# A nanobody on a HEAT repeat protein: reading the interface change by change

## The starting pose

The target is a HEAT repeat domain-containing protein from Candidatus Bathyarchaeota archaeon; HEAT repeats are built from pairs of packed helices. The binder is a nanobody of 118 residues. Every structure and every verdict on binding here is computed, and nothing has been measured at the bench.

Target sequence: MEKWQEELLELIRNNQFREVVNRAVKIAKETGRYDEVARFLIGAGSGAGCRDEESAIMLIQEAEKIARDATVRDLARRAITVIRS

Starting nanobody sequence: EVQLQASGGGLVQPGGSLRLSCAASGITSDLAFTSWYRQAPGKQREVVATIMEDGITIYQDSVEGRFTISRDMAKNTVYLQMNSLKPEDTAVYFCNAFTTDPTAKRYWGQGTQVTVSS

Backbone model:
């Protein structure tokens, strides 16, 4: 597991979801790994770290903005649809 | 049509262990991520563990260190090993997965009952 993933998971564990978004944007810009960061946020937003729908959607909406690959953006949109269903 | 079915529940004493299985049927594409959910009587359904496509696992605070999510790619099956069970873990357990197939529907099958009582 990479260092930036560990940092984001720790913030998730502490329910600091706004900070997760802020750090994820910086990490994507600094590393150029936009779609990797976006996929991480989609999984984390859909996963056990988010205890409510609002927090889950916050992470996944940011993933959609970060993503450069159309397939990753589509994955984010589908995940939001599933959460709201 | 994709269906996910949880199994392996039962009645155990506090401190006991159970292993749940989540078998997928109708899937022809790789799973993107899979989550275990639980719902106790009178409570909202909550996510307890997730395994992501790259193998990263995420746990709810209350189960971290006691539960382990894993998968067998060959069998298209995801497992939840539950150790050191507590009465608070009593719930119906469900699994759900998100696939890379854009036409796949998310489907809530029947769950499997886990009861932890002395």

Numbering runs sequentially along each chain as shown, so the nanobody numbers do not follow a standard antibody scheme.

The nanobody sits across several target helices and the glycine-rich loop at Gly47 to Gly49. CDR2 does much of the work. Its Met52 rests against target Phe40 and Gly43, Ile56 against Gln5 and Phe40, and Ile58 against Leu9, Ala44 and Ala48. Thr50 touches Gly47 and hydrogen-bonds to the backbone of Ala48, while Glu53 forms a salt bridge with target Arg39. From CDR1, Phe33 covers Ile42, Gly43 and Ser46. From CDR3, Phe98 lies against Leu75, Arg78, Ala79 and Val82, Thr99 gives a backbone hydrogen bond to Arg78, and Arg106 contacts Val82. Two framework residues join in: Val47 meets Gly47 and Ala48, and Glu64 pairs with target Arg13. The surface is therefore largely apolar, with positive charges around it.

## CDR2 against the helices and the loop

The first candidate carries p.Met52Arg, in CDR2. The change seems to hurt predicted binding badly. In the parent, Met52 makes apolar contact with target Phe40 and Gly43. The arginine is not placed reliably in the model, so its new contacts cannot be read. A likely reason for the loss is that a charged side chain replaces an apolar one where the target offers little to pair with it. The starting design remains the parent.

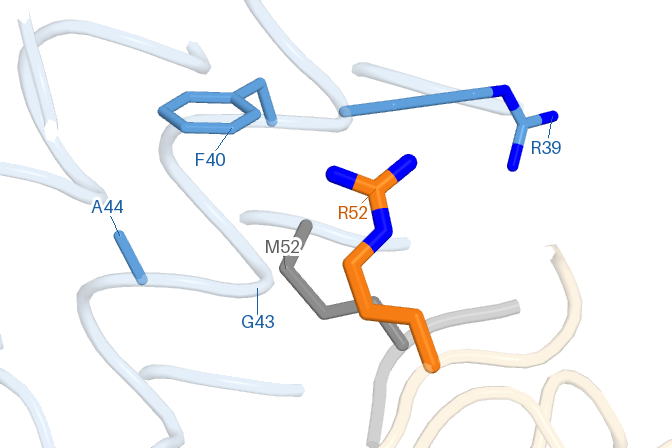
Close-up of p.Met52Arg, with the old side chain in gray, the new one in orange and target residues Arg39, Phe40, Gly43 and Ala44 in blue. The close-ups each come from a single predicted structure, whose polar contacts are dashed; the discussion ignores those that don't recur across predictions.

The next candidate carries p.Ile58Leu, also in CDR2. It is expected to improve binding. Ile58 sits against target Leu9, Ala44 and Ala48, and Leu58 meets the same three residues. Both side chains are apolar and of equal size, differing only in where they branch, so the contacts agree with leucine being tolerated but do not show why it should be better. This candidate becomes the parent, and Leu58 is carried forward.

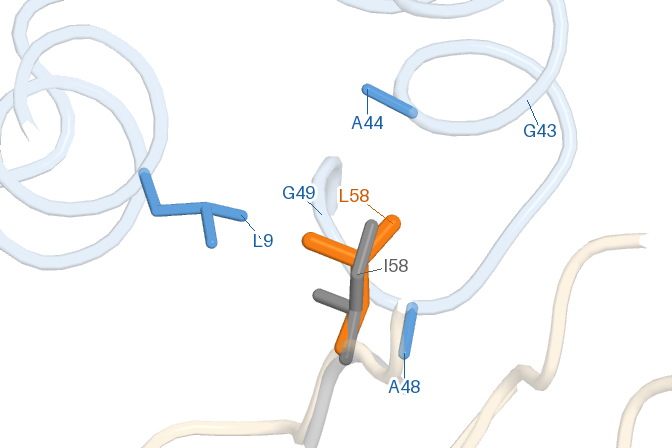
Close-up of p.Ile58Leu, with target residues Leu9, Gly43, Ala44, Ala48 and Gly49.

Next comes p.Glu53Arg, which reverses a charge in CDR2. With this change, the predicted affinity of the binder for the target falls. Glu53 holds target Arg39 in a salt bridge; Arg53 has no lasting contact with the target. The probable cause is simple electrostatics, since an attractive pair becomes two positive charges. A contact between the binder's Pro102 and target Arg78 also disappears. The parent keeps Glu53.

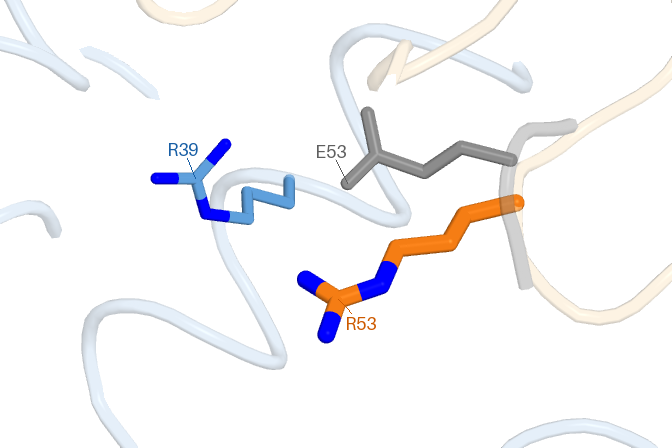
Close-up of p.Glu53Arg, with target residue Arg39.

## CDR1 over the central helix

One candidate combines p.Phe33Val + p.Tyr59Leu, the first in CDR1 and the second in CDR2. Model output for the pair: strongly impaired binding to the target. Phe33 covers target Ile42, Gly43 and Ser46, whereas Val33 only grazes Gly43. Position 59 makes a marginal contact with Ala48 both before and after, and Pro102 again loses Arg78. The smaller valine side chain may leave part of the helix uncovered, but because the changes arrive together, the loss cannot be assigned to either one. The parent is unchanged.

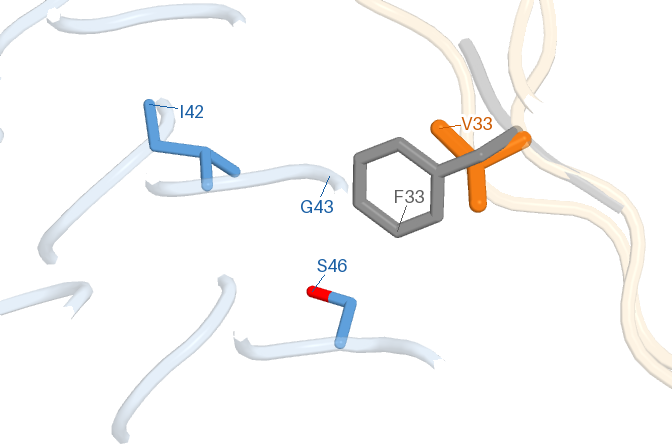
Close-up of p.Phe33Val, with target residues Ile42, Gly43 and Ser46.

The following candidate carries p.Phe33Leu alone. Its predicted binding strength seems lower than the parent's. Leu33 keeps Gly43 but gives up Ile42 and Ser46, and the Pro102 contact with Arg78 goes too. Leucine is apolar but smaller than phenylalanine and lacks its ring, so reduced coverage is a reasonable inference. Phe33 stays in the parent.

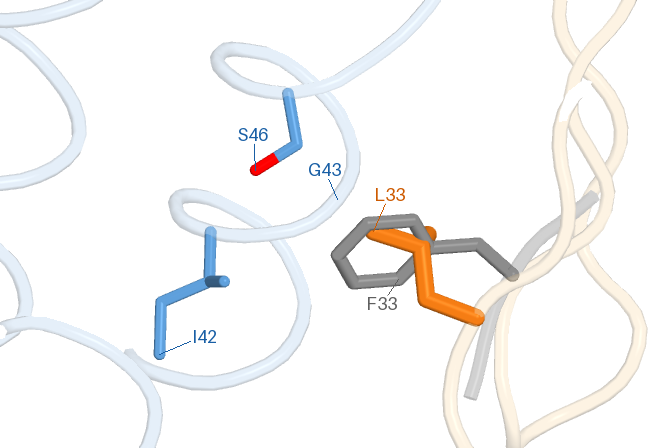
Close-up of p.Phe33Leu, with target residues Ile42, Gly43 and Ser46.

Another candidate joins p.Ala32Phe in CDR1 + p.Asp54His in CDR2. With both in place, the modelled hold of the binder on the target tightens. Ala32 has no lasting contact with the target, while Phe32 reaches Arg39, Ile42 and Leu75. Asp54 has only a glancing contact with Gln5, and His54 has none. Elsewhere, Ile56 gains Met1, Phe98 loses Val82 and Pro102 loses Arg78. The new aromatic surface over Ile42 and Leu75 is a plausible source of the gain, but nothing here separates it from the change at 54. Both are carried forward, so the parent now has Phe32, His54 and Leu58.

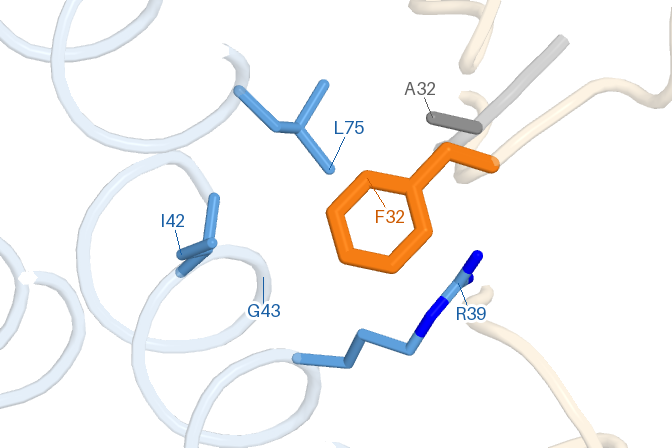
Close-up of p.Ala32Phe, with target residues Arg39, Ile42, Gly43 and Leu75.

## CDR2 again, with its neighbours in CDR1 and CDR3

In this new parent, p.Met52Arg is tried a second time. The change seems to hurt, again by a large predicted margin. Arg52 is now placed against Gly43, but the methionine's contact with Phe40 is gone. Phe32 loses Arg39, Phe33 loses Gly43 and Ile56 loses Leu9, while Phe98 regains Val82. As before, a charged group probably suits this mostly apolar spot poorly. Met52 stays.

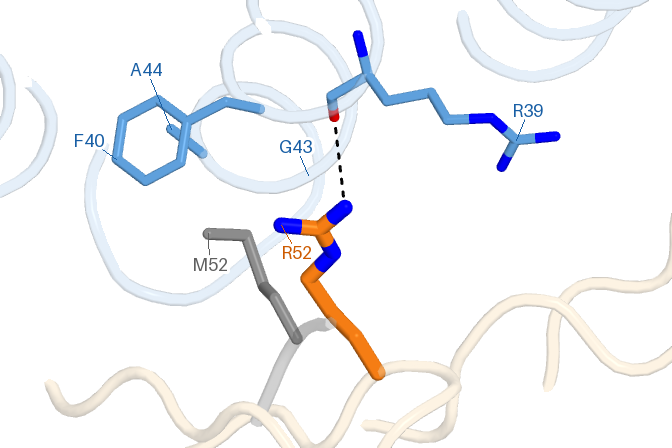
Close-up of p.Met52Arg in the newer parent, with target residues Arg39, Phe40, Gly43 and Ala44.

A double candidate follows: p.Thr50Val in CDR2 + p.Phe98Lys in CDR3. It is expected to weaken binding greatly. In the parent, Thr50 touches Gly47 and its side chain hydrogen-bonds to the backbone of Ala48, while Phe98 lies on Leu75, Arg78 and Ala79. Neither replacement is positioned reliably. Valine cannot make threonine's hydrogen bond, and lysine brings a positive charge close to Arg78, so either change could contribute; the result does not divide the blame. The parent stands.

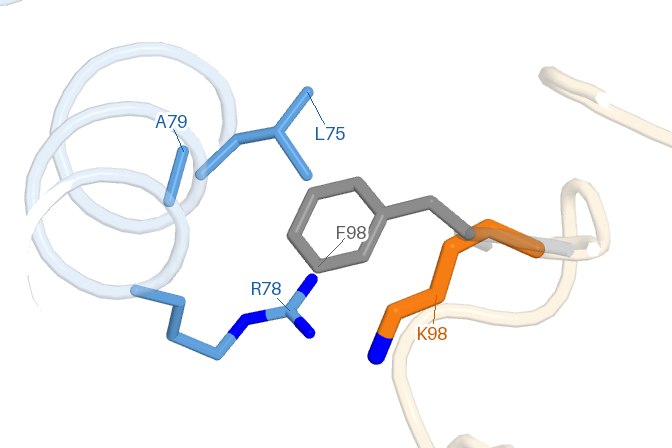
Close-up of p.Phe98Lys laid onto the earlier design's pose, with target residues Leu75, Arg78 and Ala79.

At the end of CDR1, the next candidate carries p.Ser35Gly. With it, the predicted affinity for the target falls. Ser35 makes only a slight contact with Gly47, and Gly35 makes none that lasts. So small a loss at the interface hardly explains the result. Ser35 is retained.

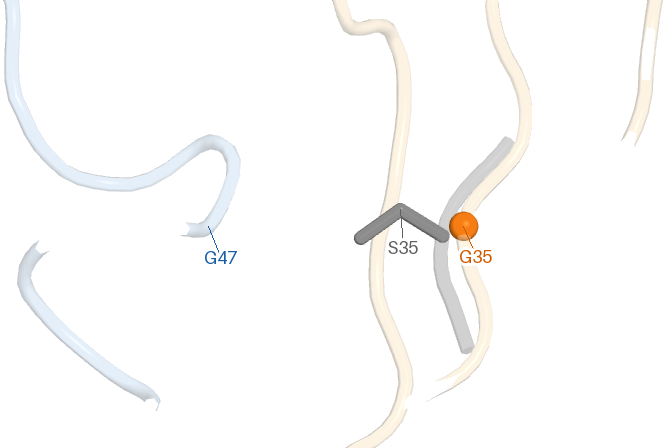
Close-up of p.Ser35Gly, with target residue Gly47.

Back in CDR2, a candidate carries p.Ile56Pro. Model output: essentially unaltered binding to the target. Ile56 touches Met1, Gln5, Leu9 and Phe40, while Pro56 keeps only Met1 and Phe40. Proline is still apolar, and the two remaining contacts may be enough to hold the prediction level. The change is not carried forward, so the parent keeps Ile56.

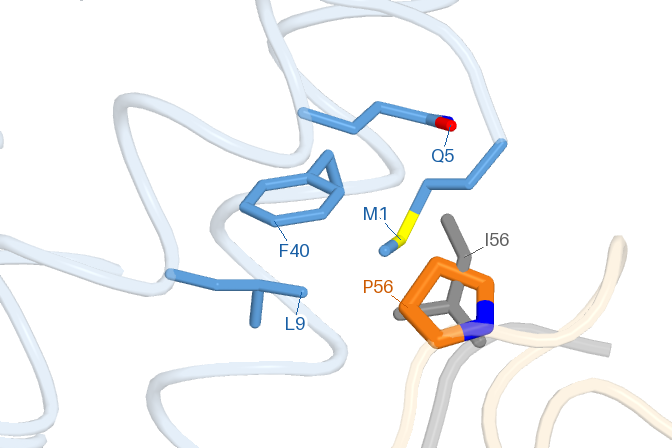
Close-up of p.Ile56Pro, with target residues Met1, Gln5, Leu9 and Phe40.

In CDR3, the next candidate carries p.Thr100Ile. Its predicted binding strength seems about level with the parent's. Thr100 skims Arg39, Thr71, Leu75 and Arg78. Ile100 instead makes a hydrogen bond to Arg78 through its own backbone, not through the new side chain. That added bond brings no visible benefit in the prediction. Thr100 remains.

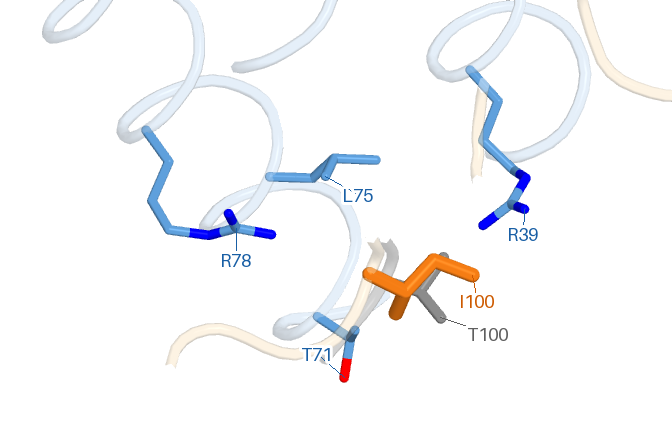
Close-up of p.Thr100Ile, with target residues Arg39, Thr71, Leu75 and Arg78.

## CDR1 beside Phe32, and the CDR3 loop

Now p.Phe33Leu returns, this time with Phe32 next to it. The modelled hold of the binder on the target tightens. Phe33 contacts Gly43 and Ser46 in this parent, and Leu33 keeps only Gly43, so the contact list does not account for the gain. The same change looks unfavorable before Phe32 and His54 are present, which suggests that the best residue at 33 depends on its surroundings. Leu33 is carried forward into the new parent.

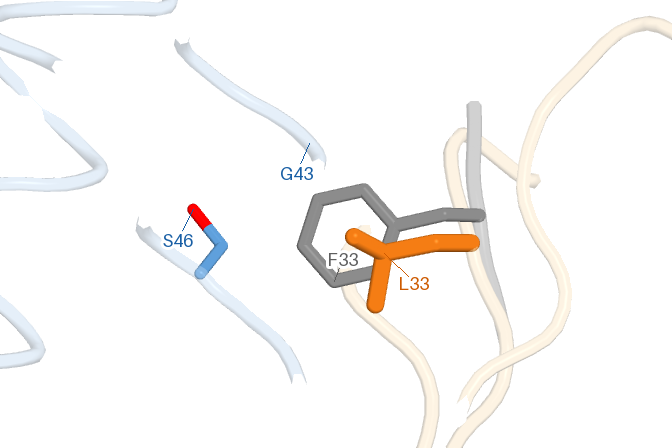
Close-up of p.Phe33Leu in the newer parent, with target residues Gly43 and Ser46.

The next candidate carries p.Phe32Trp. The change seems to hurt predicted binding severely. Phe32 touches Arg39, Ile42, Gly43 and Leu75, and Trp32 touches the same four. The contacts therefore do not explain the drop; tryptophan's greater bulk may be hard to accommodate, though that is only an inference. Phe32 stays.

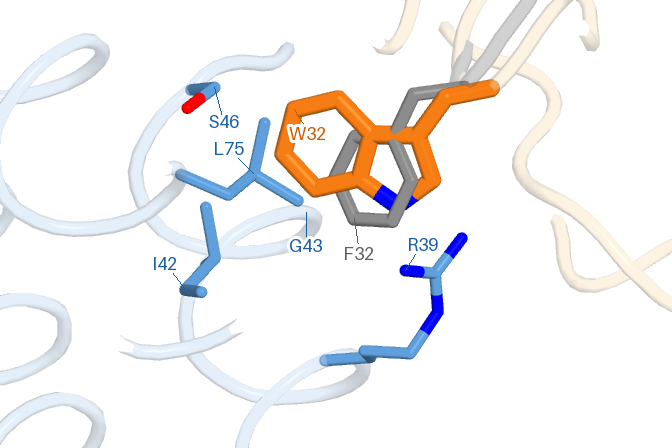
Close-up of p.Phe32Trp, with target residues Arg39, Ile42, Gly43, Ser46 and Leu75.

In CDR3, p.Thr100Ser comes next. It is expected to weaken binding. Thr100 has only light contact with Arg39, Leu75 and Arg78; Ser100 hydrogen-bonds to Arg78 through its backbone. Around it, Thr99 loses its own backbone bond to Arg78, and Phe98 trades Arg78 for Ser46. Arg106 gains a hydrogen bond to the backbone of Ser46. Contacts are both won and lost, so they give no clear reason. The parent keeps Thr100.

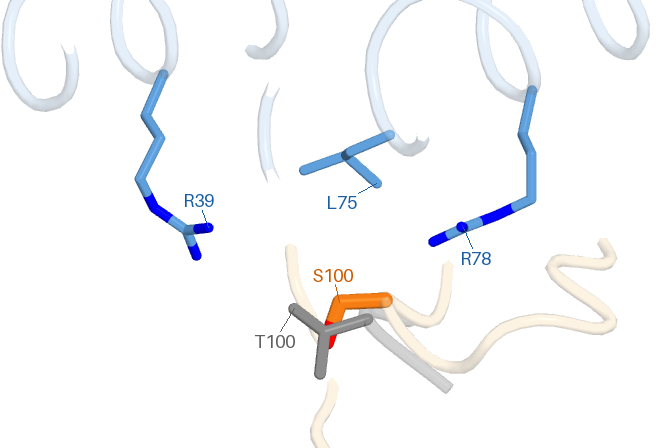
Close-up of p.Thr100Ser, with target residues Arg39, Leu75 and Arg78.

Position 35 is changed again, now as p.Ser35Val. With this change, the predicted affinity drops sharply. The faint contact moves from Gly47 to Ser46, while Phe32 loses Gly43 and Leu58 loses Ala48 and Gly49. Valine is bulkier than serine and may disturb these neighbours. Ser35 is retained.

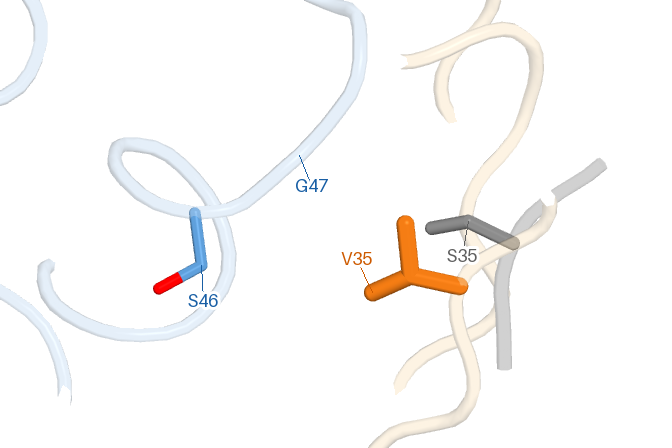
Close-up of p.Ser35Val, with target residues Ser46 and Gly47.

A candidate with p.Phe32Leu follows. Model output: impaired binding to the target. Leu32 keeps Arg39 and Ile42 but gives up Gly43 and Leu75. The smaller side chain, without an aromatic ring, probably covers less of the surface. The parent still has Phe32.

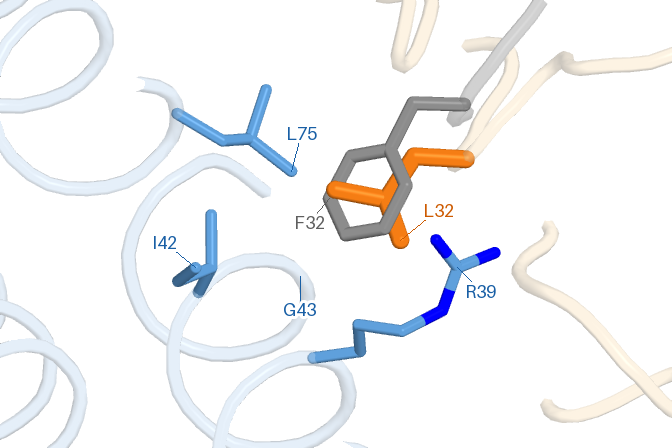
Close-up of p.Phe32Leu, with target residues Arg39, Ile42, Gly43 and Leu75.

The same position is then tested as p.Phe32Tyr. Its predicted binding strength seems lower than the parent's. Tyr32 keeps all four of phenylalanine's contacts, and its side chain adds hydrogen bonds to the backbones of Arg39 and Gly43. More contacts, yet a weaker prediction: perhaps the added polar hydroxyl costs more to bury than those bonds return. Phe32 remains.

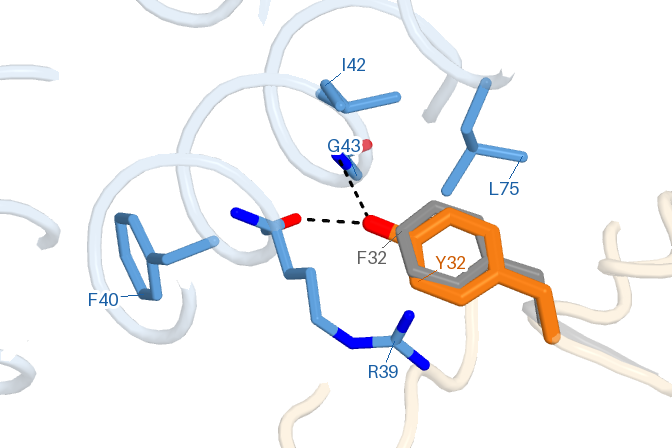
Close-up of p.Phe32Tyr, with target residues Arg39, Phe40, Ile42, Gly43 and Leu75.

## The assembled interface

The overall best is the parent that carries p.Ala32Phe + p.Phe33Leu + p.Asp54His + p.Ile58Leu. Its predicted binding is far better than the starting design's, and its modelled interface is confident.

Final nanobody sequence: EVQLQASGGGLVQPGGSLRLSCAASGITSDLFLTSWYRQAPGKQREVVATIMEHGITLYQDSVEGRFTISRDMAKNTVYLQMNSLKPEDTAVYFCNAFTTDPTAKRYWGQGTQVTVSS

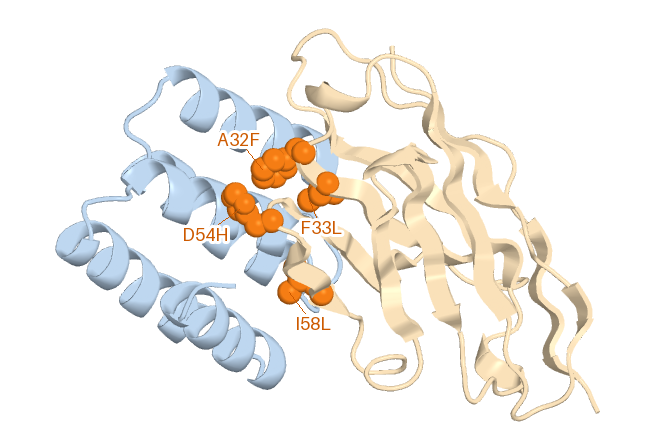
The whole final complex, with the target in pale blue, the binder in pale orange and the side chains that differ from the start as orange spheres.

## What this target wants from a binder

The predictions favor an apolar center with a few well-placed polar contacts. At position 32, phenylalanine over Ile42, Gly43 and Leu75 is preferred to leucine, tyrosine or tryptophan, so neither extra bulk nor an extra hydroxyl is a safe upgrade. Its original gain came together with His54, whose own value remains unknown. At 33, leucine is favored beside Phe32, but not in the earlier setting.

In CDR2, an apolar residue at 52 suits Phe40 and Gly43, and arginine there is best avoided, having failed in two backgrounds. Leucine at 58 is favored against Leu9 and the alanines. Position 56 seems more forgiving, at least of proline. An acidic residue at 53 should face Arg39, and a positive one should not.

Serine at 35 is worth keeping, since both a smaller and a larger residue look worse. In CDR3, threonine at 100 can become isoleucine at no predicted cost, but serine is less favorable. Thr50 and Phe98 are sensibly left alone, though they were changed only together. Val47 and the Glu64 pairing with Arg13 persist in the final model, but their importance is untested.